A phenylalanine on a helix near the end of the target chain marks this site, in a hydrophobic patch flanked by charged side chains and polar loops. The target is an HD domain-containing protein from the PVC group, possibly a single domain of it, and the binder is a nanobody. All structures and effects on binding here are computed, not measured, and may be mistaken.

Target sequence: MSIRNSISDSMKAYFGTDLRRINHALKVLEYSEEILKKEKADRDIVIAAAILHDIGIPNAEKKYNSASGKYQEIEGPPVARRIMDQLEIQSKVSDHVCRIIANHHSGKNIDTPEFRIIWDADLLVNIPEEMDLSDKNSIKAFVDNVFRTKTGKNIARNSFN

Starting nanobody: QVQLVESGGGVVQPGRSLRLSCAASGSFGIVNEKGWYRQAPGKQRELVASISGSDGTTNYADSVKGRFTISRDNSKNTMYLQMNSLKPEDTAVYYCYAEYYARVDAPDDDGYDYWGQGTQVTVSS

That phenylalanine is target F142, contacted at the start by binder I30 in CDR1 and V104 in CDR3. Each variant carries mutations in the binder and is compared with the template, the best design up to that point.

The first variant changes G to F at position 29 in CDR1, where the glycine grazes target F142. The predicted effect is negative. No reliable pose emerges, so the reason is uncertain, but the loop may need glycine's flexibility or lack room for a ring.

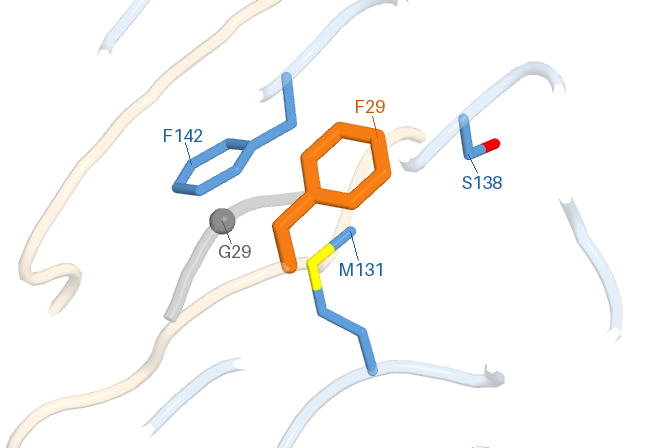
G to F at position 29, with the old residue in gray, the new one in orange and target M131, S138 and F142 in blue. Throughout, dashed lines are the polar contacts of just the one model drawn; the text goes by what most predictions agree on, which may be fewer bonds.

In CDR3, Y to W at position 101 comes with R to L at position 103. The tyrosine rests against target H105 and hydrogen bonds to N126, while the arginine only brushes target V146. This pair is expected to enhance affinity and becomes the template. W101 lies against target H105, W119, D122, L123 and N126, L103 stays marginal, and binder V104 gains contact with target N145. The broader indole ring plausibly covers this partly hydrophobic surface better, though neither mutation is tested alone.

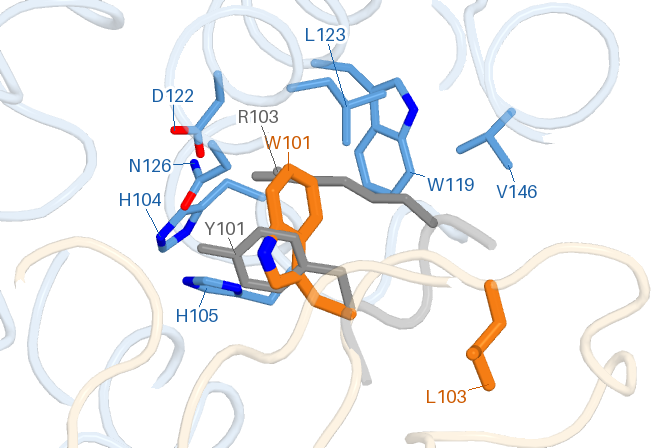
Y to W at position 101 and R to L at position 103, with target H105, W119, D122, L123, N126 and V146.

The next variant combines G to L at position 29 with P to W at position 107 in CDR3. The glycine lightly touches target M131 and F142, and the proline skims target K108. The variant comes out far behind in the prediction and cannot be placed on the target with confidence. Bulk at position 29 is again a suspect, but losing the proline could also loosen CDR3.

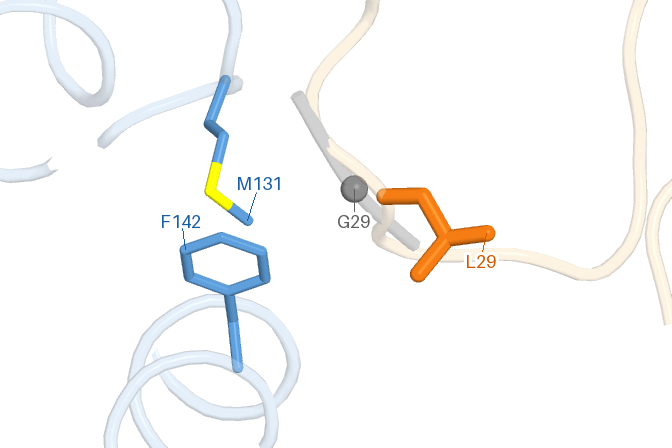
G to L at position 29, with target M131 and F142.

I to L at position 30 alters a CDR1 residue nestled among target N126, I127, E130, M131 and F142. The modelled interface improves, and the mutation is carried forward. Leucine keeps those neighbors and also reaches target L123, suggesting that a side chain branching farther from the backbone fits the patch better. Polar contacts shift too. The backbone of binder V31 hydrogen bonds to target E130, and binder N74 bonds to that glutamate's backbone. Binder R72 loses its salt bridge to E130, and binder N32 its bonds to target A67 and Q72.

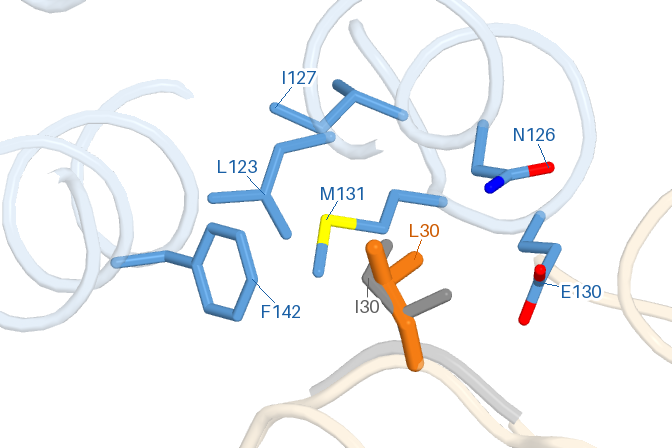
I to L at position 30, with target L123, N126, I127, E130, M131 and F142.

V to Y at position 104 replaces a CDR3 valine that sits against target F142 and N145. The calculation strongly disfavors it, and no dependable binding geometry is found. A compact side chain probably fits against this helix in a way that the long phenol group cannot.

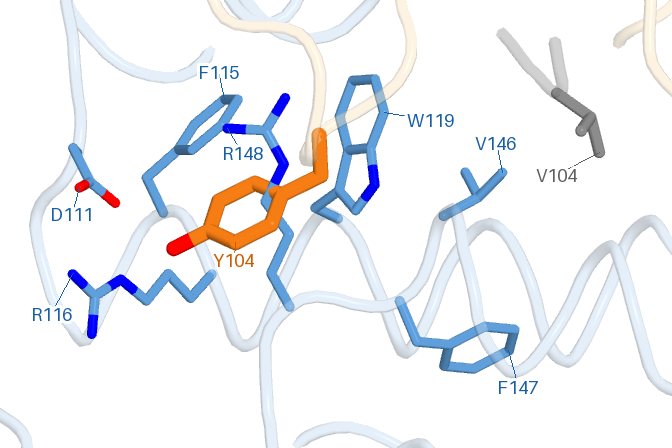
V to Y at position 104, with the variant laid onto the earlier design's pose and target F115, R116, W119, V146 and F147 among the residues drawn.

Another variant pairs G to H at position 53 in CDR2 with D to Q at position 110 in CDR3. The old residues make only glancing contact, with target E130 and K108 respectively. Together the mutations are expected to reduce affinity. H53 leans on target E130 and hydrogen bonds to it, while Q110 remains peripheral near target S106 and K108. However, framework residue N74 of the binder loses its packing against E130 and its bonds to the backbone of target E129 and E130. The new contact may displace more useful ones, although the two mutations cannot be separated.

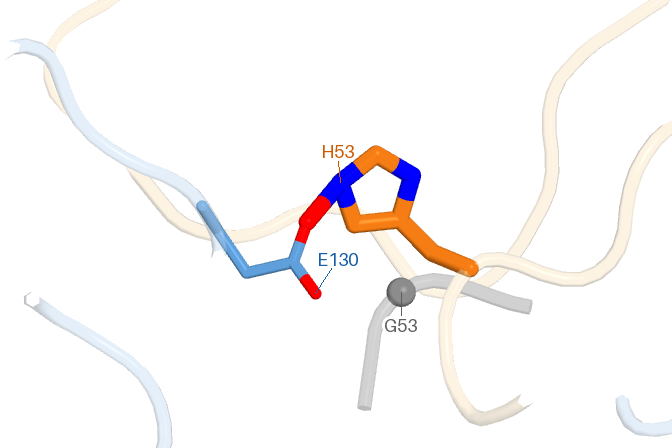
G to H at position 53, with target E130.

E to W at position 33 in CDR1 is tried with D to T at position 55 in CDR2. The glutamate lies along a target loop, hydrogen bonding to S66 and the backbone of A67. The aspartate forms a salt bridge with target R21 and a backbone hydrogen bond to R20, though it sits near the like charge of target D18. The predicted effect is strongly negative, and the pose becomes uncertain. Both carboxylates have well-matched polar partners, so removing either might be responsible.

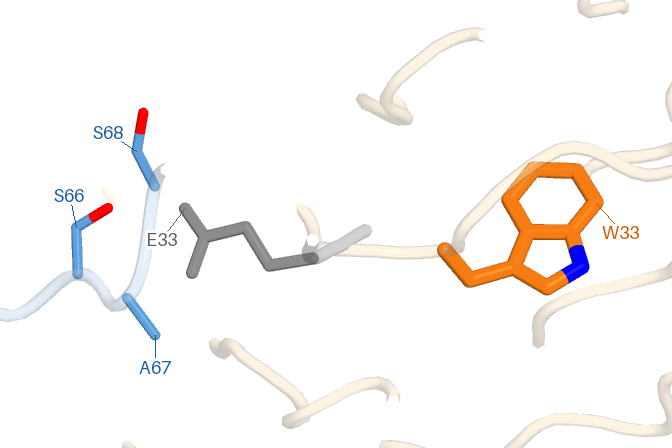
E to W at position 33, with the variant laid onto the earlier design's pose beside target S66, A67 and S68.

G to V at position 29 is joined by D to N at position 55. The glycine sits at the edge of target M131 and F142, and the aspartate engages target R20 and R21. This variant falls far behind in the prediction, with no trustworthy pose to inspect. Asparagine keeps aspartate's shape but lacks the charge for a salt bridge. Valine could equally be the cause, since every variant that replaces G29 fares poorly.

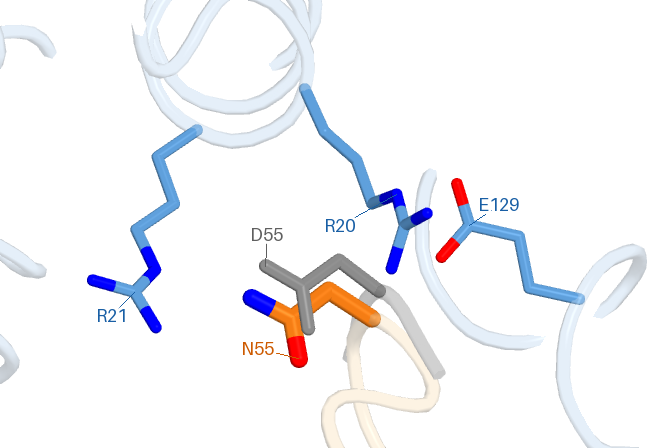
D to N at position 55, with target R20, R21 and E129.

F to T at position 28 in CDR1 accompanies G to Q at position 56 in CDR2. The phenylalanine covers target M131, S138, I139 and F142, while the glycine hardly reaches target R20. The calculation favors the pair, and both mutations enter the template. T28 retains contact with target M131 and F142, and Q56 just grazes target R20 and E129. Elsewhere, binder R72 gains a hydrogen bond to the backbone of target E129, and binder D105 gains one to target N145. A smaller residue at 28 may let the nanobody settle differently, but the credit belongs to the pair.

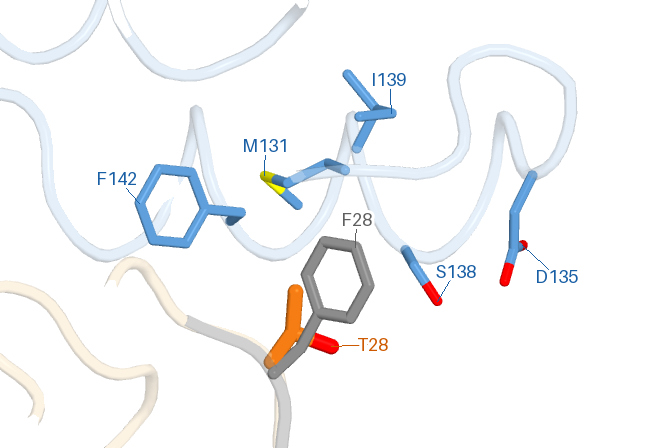
F to T at position 28, with target M131, D135, S138, I139 and F142.

Back in CDR3, W to L at position 101 is combined with A to Y at position 102. The tryptophan contacts target H105, W119, D122 and L123, and the alanine abuts target F142. The mutations are expected to reduce affinity sharply, and they yield no convincing pose. Leucine may cover too little of the surface under the indole, tyrosine may crowd F142, or both.

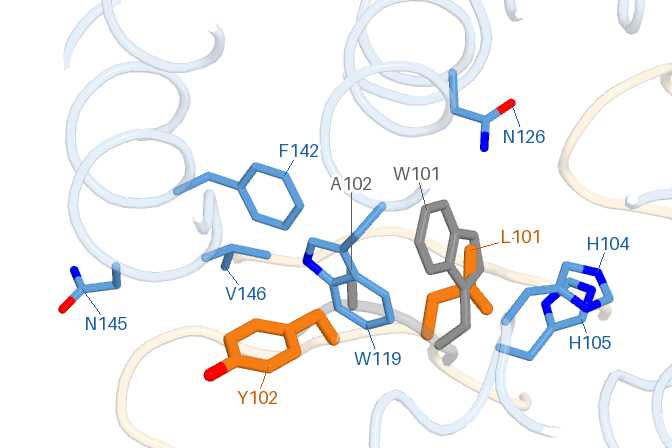
W to L at position 101 and A to Y at position 102, with target H105, W119, N126, F142, N145 and V146.

G to S at position 53, on its own, changes the CDR2 glycine that skims target E130. The modelled interface deteriorates. Serine scarcely touches E130 either. Binder T28 gains contact with target S138 and binder R72 forms a salt bridge with E130, but binder L30 leaves target I127, and the bonds from binder V31 to E130 and binder D105 to target N145 disappear. As with histidine, a side chain here seems to disturb contacts elsewhere.

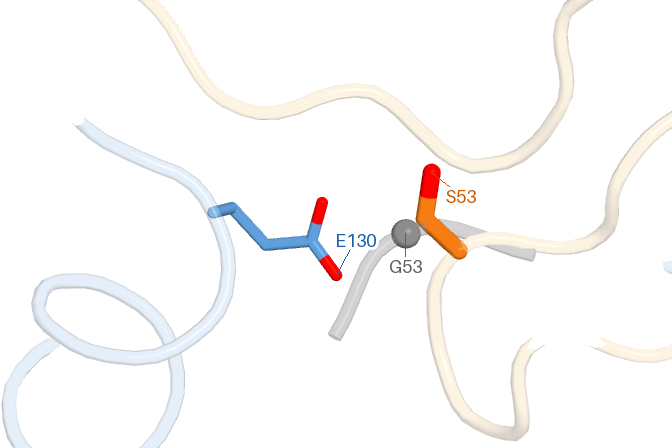
G to S at position 53, with target E130.

E to I at position 33 and N to T at position 59, in CDR2, face the same target loop. The glutamate hydrogen bonds to target S66 and the A67 backbone, and the asparagine to target N65. The variant is heavily disfavored by the calculation. Neither new residue holds a stable contact, and the losses spread, with binder T28 leaving target M131 and binder L30 leaving target L123 and N126. These polar bonds probably help position CDR1 on the hydrophobic patch.

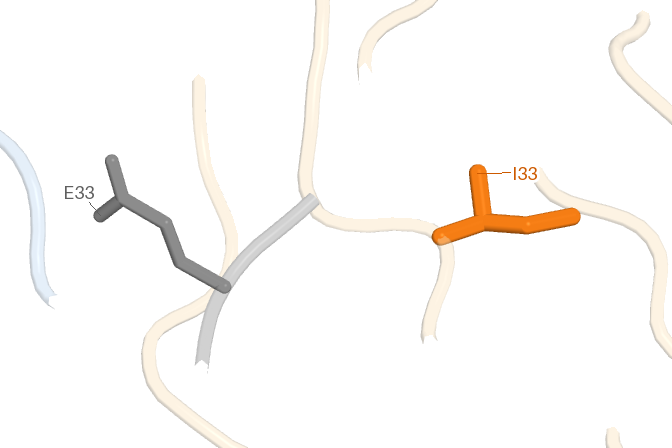
E to I at position 33, with the old binder laid onto the new pose and no target residue close enough to draw.

T to P at position 28 replaces the threonine resting on target M131 and F142. The prediction is essentially unchanged, and the template keeps threonine. Proline contacts target S138 instead, and binder D105 loses its hydrogen bonds to target N145. The contacts do not explain why these losses cost so little.

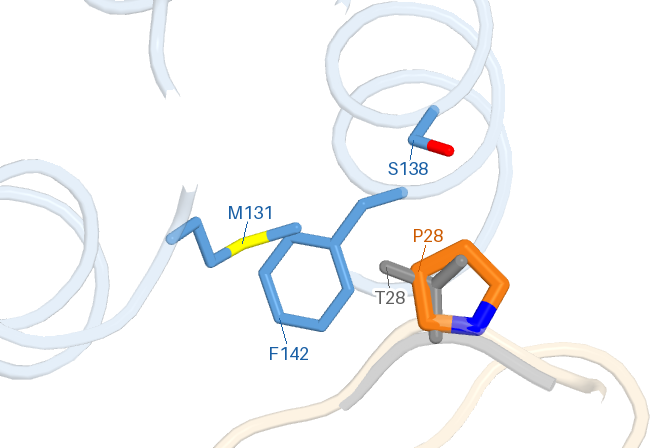
T to P at position 28, with target M131, S138 and F142.

Y to A at position 112 removes a CDR3 ring that only brushes target S106 and K108. The predicted effect is neutral, so the template stays as it is. Alanine makes no lasting contact with the target, which suggests that the tyrosine adds little to the interface.

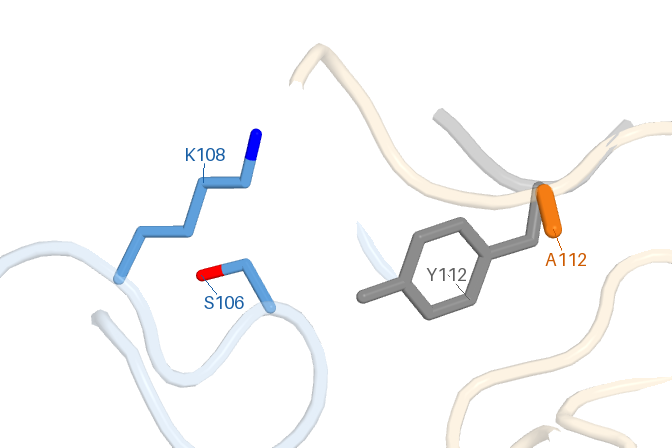
Y to A at position 112, with target S106 and K108.

A to V at position 102 enlarges the CDR3 residue that meets target F142. The variant comes out behind in the prediction. Valine reaches target W119 and V146 as well as F142, but binder L30 loses target L123 and I127, and binder E33 no longer rests against target S66. Extra bulk may wedge the surfaces apart, an inference that also fits the variant carrying tyrosine here.

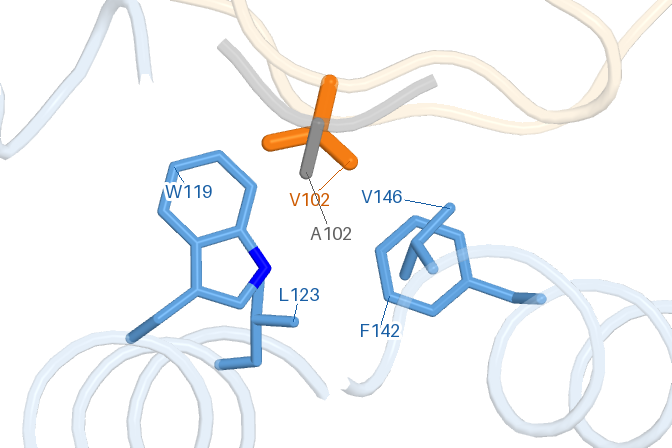
A to V at position 102, with target W119, L123, F142 and V146.

The best design overall carries F to T at position 28, I to L at position 30, G to Q at position 56, Y to W at position 101 and R to L at position 103. It comes out far ahead of the starting nanobody in the prediction, and its interface is modelled with moderate confidence.

Final nanobody: QVQLVESGGGVVQPGRSLRLSCAASGSTGLVNEKGWYRQAPGKQRELVASISGSDQTTNYADSVKGRFTISRDNSKNTMYLQMNSLKPEDTAVYYCYAEYWALVDAPDDDGYDYWGQGTQVTVSS

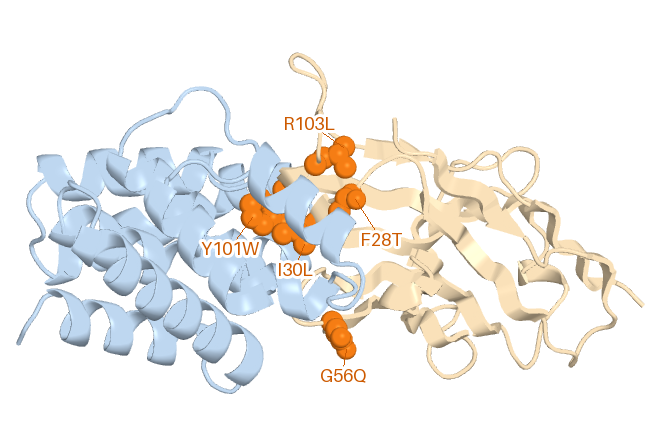
The whole final complex, with the target in pale blue, the binder in pale orange and the side chains that differ from the start as orange spheres.

Against this target, the predictions favor a binder that covers the hydrophobic patch without crowding it. That means leucine at 30 against target L123, I127, M131 and F142, probably a broad aromatic at 101 against target H105 and W119, and compact residues beside F142, alanine at 102 and valine at 104. Around this core they favor keeping the polar pairings of binder E33 and N59 with the target loop from N65 to A67, and of binder D55 with target R21, though that evidence comes from paired mutations. Positions 28 and 112 tolerate some change. The predictions argue against replacing the glycines at 29 and 53, enlarging 102 or 104, or adding a local contact at the expense of those made by binder L30 and around target E130.